The binder covers a face of β-strands and neighbouring loops on a Propionibacteriaceae protein of the polyketide cyclase/dehydrase and lipid transport family. This surface mixes hydrophobic patches with threonines and charged side chains. The binder is a 64-residue miniprotein with an N-terminal loop and two helices.

Target sequence, possibly a single domain: MPAQYHFLSEYRFRGDPERLWEPLVDVEQWPAWWSWLKRIEVLRPATGPDGLGSSIRSTVRAPAGYGLVYTIEVEFVDRPRRIDITSTGDLIGVGRFQLGSGPEAVATLAFTWLVSTPKRWMSAAAPVARPMFVWNHDRMMRAFGEGLAERSGLELLEVRNSSLRPGDPGFQVMPPAPA

Starting binder: MEKLPETIKKLLFKYLDLVSKYYFDNDRDDPDGDDDDGSDELLRELLELEEELERAIERYRKRR

Co-folded model of the target and the binder:
Amino acid sequence: MPAQYHFLSEYRFRGDPERLWEPLVDVEQWPAWWSWLKRIEVLRPATGPDGLGSSIRSTVRAPAGYGLVYTIEVEFVDRPRRIDITSTGDLIGVGRFQLGSGPEAVATLAFTWLVSTPKRWMSAAAPVARPMFVWNHDRMMRAFGEGLAERSGLELLEVRNSSLRPGDPGFQVMPPAPA
Amino acid sequence: MEKLPETIKKLLFKYLDLVSKYYFDNDRDDPDGDDDDGSDELLRELLELEEELERAIERYRKRR
């Protein structure tokens, strides 16, 4: 069986969450601020607002040097709160971006990413490959938050990355900001 | 263009919705209630769906 991964990346920024929306939906510009994403190719342009219905091939080169090529479909958009995607290719699965706000002018972003990979080395050497894949993913997603902060002009306050599933010991989501 | 079969896509989004309900959108604040029972049932549902997803994804890959 190919390895399945449950990734959660949570971010807090100082400012208006609507400022995160425009860089987030402008996927063709992601390589300009997310350095691990090396190439974007639009296979089918959006059929609705904010990228809805678009199909996008992505080329990622991880910190450890391996590459991933996968195609994202934008399946659902609820501006300015939520984007749902599916993926095929080197990453097979679904993802969800959720934006919100908290007290004291905090903007929140959560990205949940449920994927499996057909890469044979990931399946054959799972005890070593899983921690390495998780480590690379966490580094790339930290860079995502940093790049998004720079692009949006908001200050990045906190990043939390998790690869635990619901029910695993120690699984937590980032607590709400205090009132 | 390569797309996930609708059956697999529905299962994946159902799982994502349940995860969100379990940990992200529900502020579980029930000190006197039966949250152990509710959490156990939802967790069982999530685990059963994971197994169904694994089988469905494997069938999809084998058709390649």
């Amino acid at each position: 069986m190919p390895a399945q991964y449950h990734f959660l990346s949570e971010y807090r920024f100082r400012g208006d969450p609507e400022r995160l929306w425009e860089p987030l939906v402008d996927v063709e510009q992601w390589p300009a601020w997310w350095s691990w994403l090396k190439r974007i190719e639009v296979l089918r342009p959006a059929t609705g607002p904010d990228g809805l219905g678009s199909s996008i091939r992505s080329t990622v080169r991880a910190p450890a040097g391996y590459g991933l090529v996968y195609t994202i479909e934008v399946e659902f958009v609820d501006r300015p709160r939520r984007i749902d995607i599916t993926s095929t290719g080197d990453l097979i699965g679904v993802g969800r971006f959720q934006l919100g706000s908290g007290p004291e002018a905090v903007a929140t972003l959560a990205f949940t990413w449920l994927v499996s990979t057909p890469k044979r080395w990931m399946s054959a050497a799972a005890p070593v490959a899983r921690p390495m894949f998780v480590w690379n993913h966490d580094r790339m997603m930290r860079a995502f938050g940093e790049g998004l902060a720079e692009r949006s002009g908001l200050e990045l306050l906190e990043v939390r990355n998790s690869s635990l599933r619901p029910g695993d010991p120690g699984f937590q989501v980032m607590p709400p900001a205090p009132a | 263009m390569e797309k996930l079969p609708e059956t697999i896509k529905k299962l994946l989004f159902k799982y994502l919705d349940l995860v969100s309900k379990y940990y992200f959108d529900n502020d579980r604040d029930d000190p006197d209630g039966d949250d152990d029972d509710g959490s156990d049932e939802l967790l069982r549902e999530l685990l059963e769906l994971e197994e169904e997803l694994e089988r469905a994804i494997e069938r999809y890959r084998k058709r390649r």

All structures and binding changes here come from computation, not measurement. Substitutions are always in the binder, and each step is compared with the current lead, initially the starting design.

## Step 1: K3H and L4N

In the binder's opening loop, K3 touches target E73 near the like-charged R44, while L4 rests on target T86 and T88. True or false: this variant is predicted to bind less tightly.

Result: True. No reliable pose emerges. Polar asparagine may replace leucine poorly against the threonine methyl groups, though K3H could also contribute.

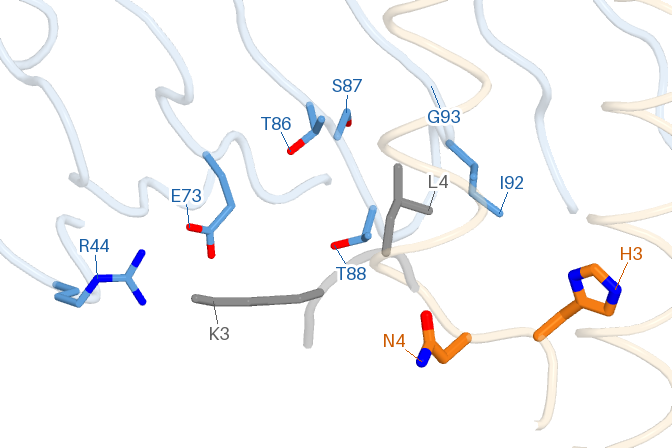
K3H and L4N on the earlier pose near target E73, T86 and T88, with old side chains gray, new ones orange and target residues blue. Only one of the repeated predictions is pictured each time, with dashes for its possible hydrogen bonds; the text follows the consensus of the predictions, so the two can differ.

## Step 2: E58D

E58, in helix 2, only grazes target P2. Would E58D disrupt predicted binding?

Result: No, it looks about the same, and the lead stands. Aspartate also grazes P2, and binder Y60 reaches target I92. Shortening so peripheral a side chain probably matters little.

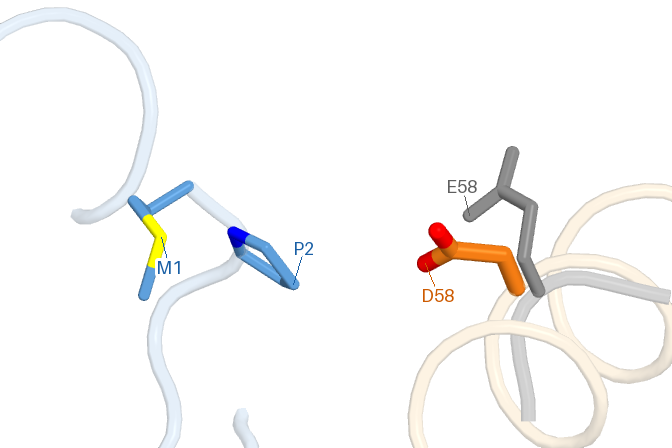
E58D beside target M1 and P2.

## Step 3: D27Q

D27, in helix 1, has no lasting contact with the target. How does D27Q affect modelled binding?

Result: It enhances it, giving a new lead. Glutamine makes no lasting contact either. Binder K9 gains a salt bridge to target E73, while some contacts with E73 and T86 disappear. The effect seems indirect, perhaps from removing a charge in an acidic stretch of the binder.

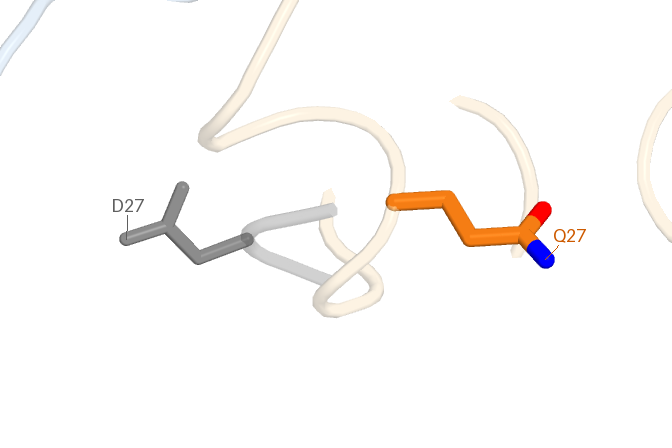
D27Q, with the old binder laid onto the new pose and no target residue close enough to draw.

## Step 4: S20Y and L46W

S20, in helix 1, brushes target R96 and Q98, and L46, in helix 2, lies against target P166. Are S20Y and L46W predicted to hurt or help?

Result: They hurt. Y20 meets target R96 and hydrogen-bonds to T112, and W46 covers L164 and P166. However, binder Y22 loses its hold on target P166 and G167, and the K9 bridge to E73 breaks. The added bulk may disturb neighbouring contacts.

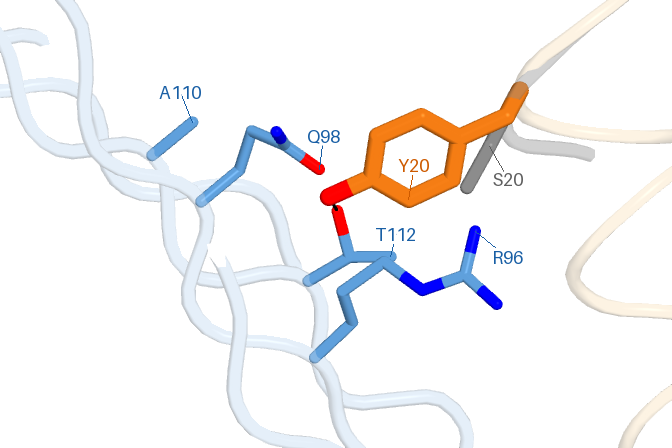
S20Y among target R96, Q98, A110 and T112.

## Step 5: L4M

In the current lead, L4 touches target T88. What happens to predicted binding with L4M?

Result: It decreases. Methionine reaches both T86 and T88, but binder K9 loses target E73, V19 loses L114, and Y23 loses P166. Those losses may outweigh the local gain.

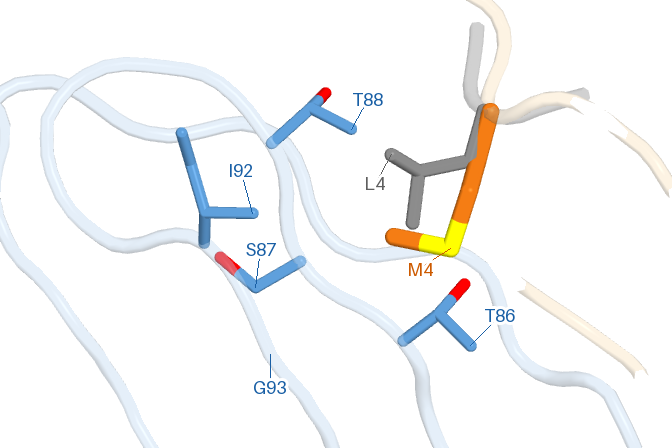
L4M beside target T86, T88 and I92.

## Step 6: Y23V

Y23, in helix 1, nestles against target L8, P166 and F171. True or false: Y23V weakens modelled binding.

Result: True. Valine touches only target L164, the binder shifts, and its V19 and Y22 lose contacts. Valine is probably too short to span the hydrophobic patch that the ring covers.

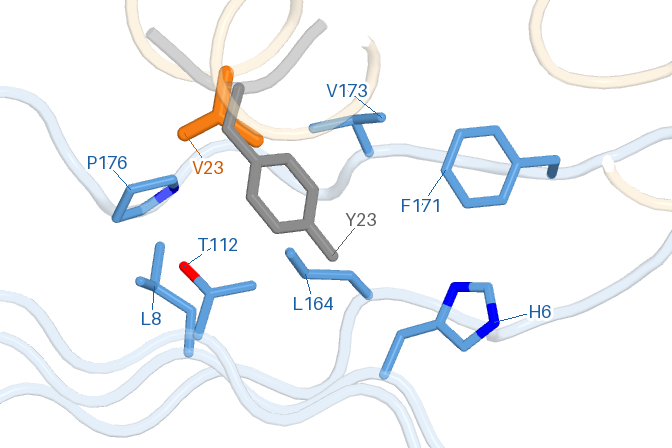
Y23V near target L8, L164 and F171.

## Step 7: E2V and Y22R

Loop residue E2 skims target T88. Y22, in helix 1, leans on target P166 and hydrogen-bonds to the G167 backbone. Would E2V with Y22R disrupt predicted binding?

Result: Yes. V2 still skims T88, but R22 finds no stable partner, and the binder moves, taking Y23 off target P166 and F171. Losing the ring against proline is the likelier cause, although neither substitution is tested alone.

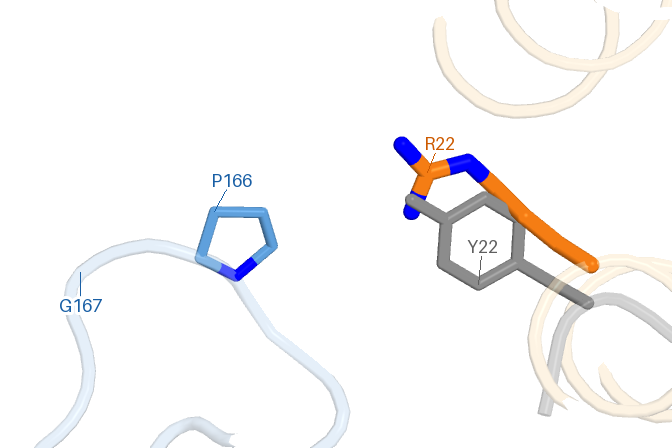
Y22R beside target P166 and G167.

## Step 8: E2N and L4E

E2 lies at the edge of target T88, and L4 sits against it. What is the computed consequence of E2N with L4E?

Result: Binding is greatly reduced, with no dependable pose. A charge may be costly where leucine covers the threonine, though E2N could share the blame.

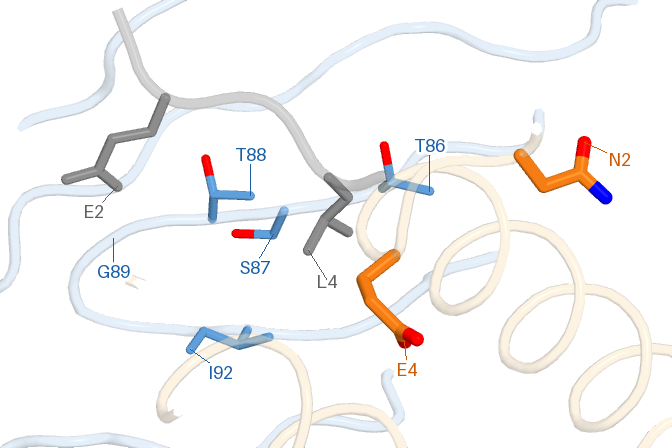
E2N and L4E on the earlier pose, near target T86, T88 and I92.

## Step 9: L4K and R28I

L4 contacts target T88, while loop residue R28 has no regular partner on the target. Do L4K and R28I hurt or help modelled binding?

Result: They hurt greatly, and again the pose is uncertain. Together, steps 1, 8 and 9 suggest that position 4 needs a nonpolar side chain, although each includes a second substitution.

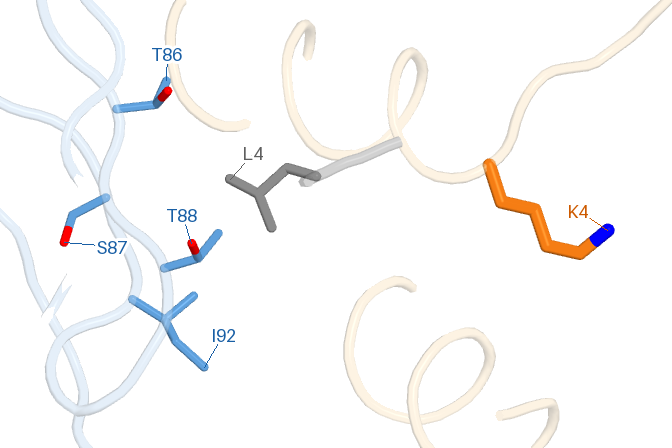
L4K on the earlier pose, beside target T86, T88 and I92.

## Step 10: Y23V and L43S

Y23 covers target L8, P166 and F171, and L43, in helix 2, meets target P166 and G167. What happens to predicted binding with Y23V and L43S?

Result: It decreases. The binder shifts, V23 touches only target V173, and S43 makes no lasting contact. Y23V is unfavorable alone, so the cost of L43S is unclear.

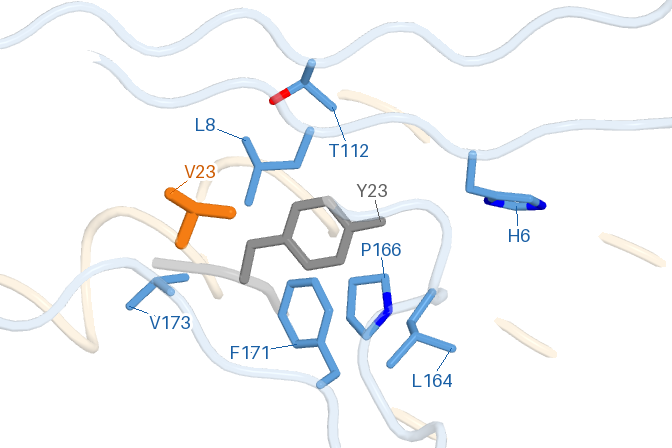
Y23V near target L8, P166, F171 and V173.

## Step 11: F13L and L46I

F13, in helix 1, spreads over target E75, D84, T86 and V94, and L46 touches target P166. True or false: this variant is expected to bind less tightly.

Result: False; it is predicted to bind more tightly and becomes the lead. L13 keeps E75 and T86, while I46 loses steady contact. As the binder resettles, Y22 and Y23 leave target P166, and Y23 meets L164. Leucine may sit more easily beside the acidic residues, but the contacts do not clearly explain the gain.

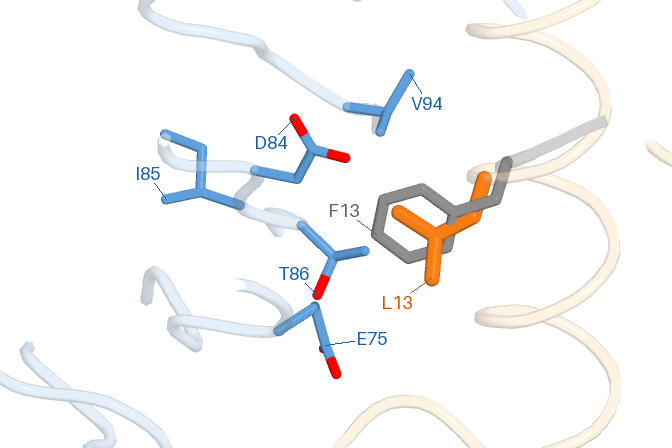
F13L over target E75, D84, T86 and V94.

## Step 12: L4M and S20I

L4 rests on target T88, and S20 scarcely reaches target R96. Would L4M with S20I disrupt modelled binding?

Result: No, it improves, and both substitutions carry forward. M4 spans T86 and T88, and I20 lies against target T112 and R96, whose long stalk suits a hydrophobic partner. Binder M1 meets target I92, and E2 gains a backbone hydrogen bond to T88. Since L4M alone is unfavorable in step 5, either S20I supplies the gain or methionine suits the altered background.

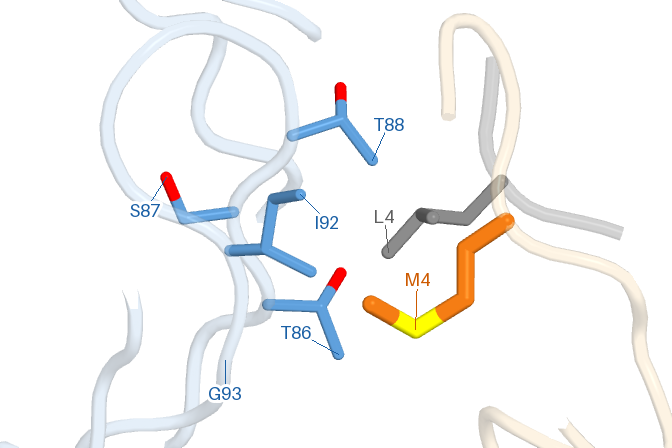
L4M alongside target T86, T88 and I92.

## Step 13: L16V and F24M

In helix 1, L16 sits amid target V94, G95, R96, T112 and L114, while F24 grazes target Q98. What is the predicted effect of L16V with F24M?

Result: Binding is essentially unaltered, and the lead stays. V16 keeps all but G95, and M24 has no lasting partner. The pose moves, and new contacts from the binder's helix 1 may offset losses in its opening loop.

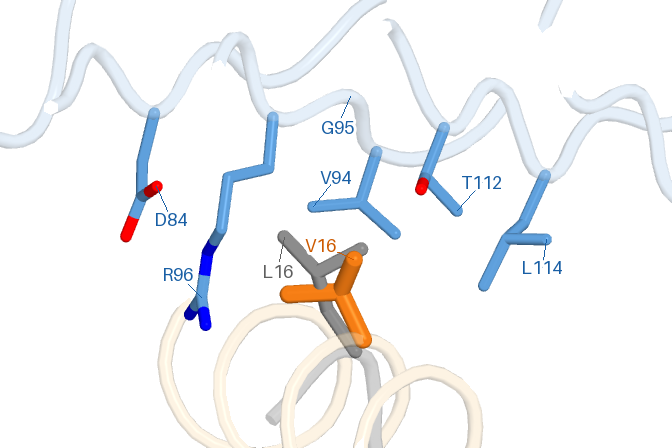
L16V among target V94, G95, R96, T112 and L114.

## Step 14: F24Y and I57Y

F24 makes glancing contact with target Q98, as I57, in helix 2, does with target P2. Are F24Y and I57Y predicted to hurt or help?

Result: They help, making this the new lead. Y24 hydrogen-bonds to target E10, which phenylalanine's side chain cannot do, and Y57 settles against P2, a natural partner for an aromatic ring. Binder E54 also gains a hydrogen bond to the target M1 backbone. Either tyrosine, or both, could be responsible.

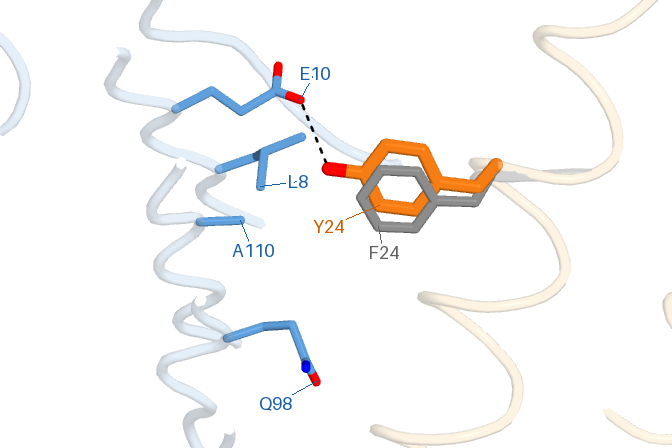
F24Y near target L8, E10 and Q98.

## Step 15: E2V and E54R

E2 makes a backbone hydrogen bond to target T88. E54, in helix 2, touches target M1 and bonds to its backbone. What happens to computed binding with E2V and E54R?

Result: It stays about level, and the lead is kept. Valine preserves the backbone bond, which needs no particular side chain. R54 moves to target P2 as binder L53 and Y57 leave it, perhaps an even trade.

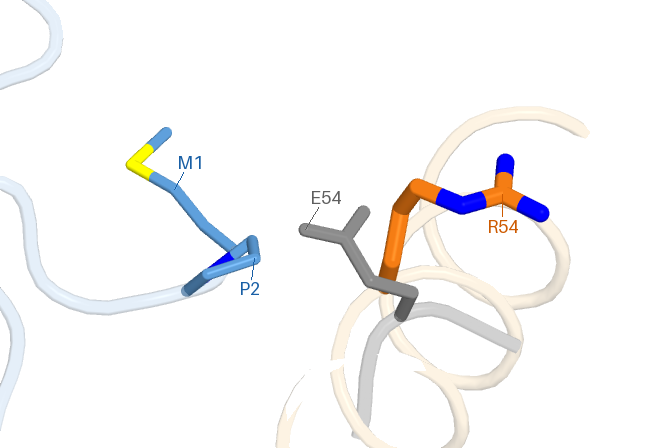
E54R beside target M1 and P2.

## Step 16: L13H and E50F

L13 lies against target E75 and T86. E50, in helix 2, touches target P2 and forms a salt bridge with R165. True or false: this variant has weaker predicted binding.

Result: True, by a wide margin, and no trustworthy pose remains. Phenylalanine cannot keep the salt bridge, and histidine is more polar than the leucine or phenylalanine accepted at position 13. Either change could explain the drop.

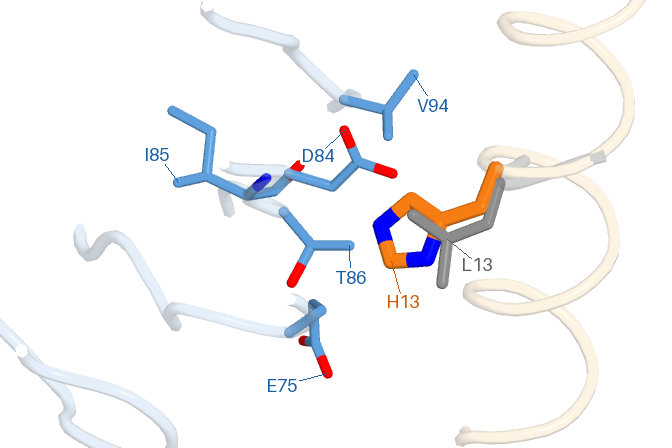
L13H on the earlier pose, near target E75, D84, T86 and V94.

## The final design

The best design comes from step 14 and carries L4M, F13L, S20I, F24Y, D27Q, L46I and I57Y. It is predicted to bind far better than the start, with a confidently modelled interface.

Final binder: MEKMPETIKKLLLKYLDLVIKYYYDNQRDDPDGDDDDGSDELLREILELEEELERAYERYRKRR

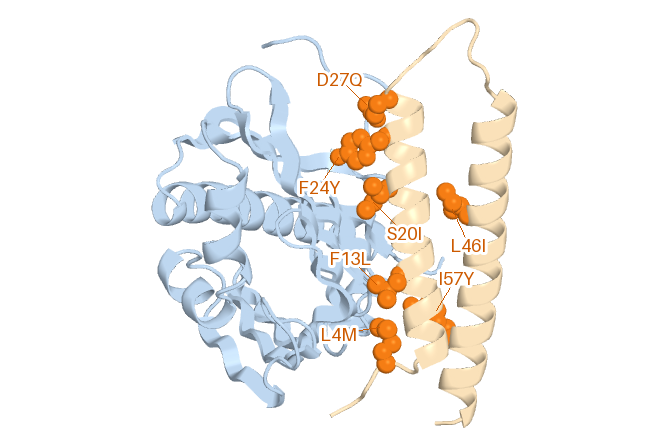
The final complex, with the target pale blue, the binder pale orange and side chains that differ from the start as orange spheres.

## What this target wants

The predictions favor a hydrophobic face on helix 1. Binder L12, L13, L16, V19 and I20 cover the target's strands around T86, V94, R96, T112 and L114. Position 23 does better with tyrosine than valine, reaching target L8 and L164. Position 4 suits leucine or, depending on background, methionine against target T88.

Polar partners surround this core: binder K9 with target E73 and E75, Y15 with H6, D17 with R96, Y24 with E10, and E50 with R165. Binder L53 and Y57 cover target P2. Most of these residues are never varied alone, so their individual worth is inferred.

The predictions disfavor shrinking Y23. They also disfavor, on evidence from paired substitutions, polar or charged residues at position 4, arginine at 22, large rings at both 20 and 46, and histidine at 13 combined with loss of the E50 salt bridge.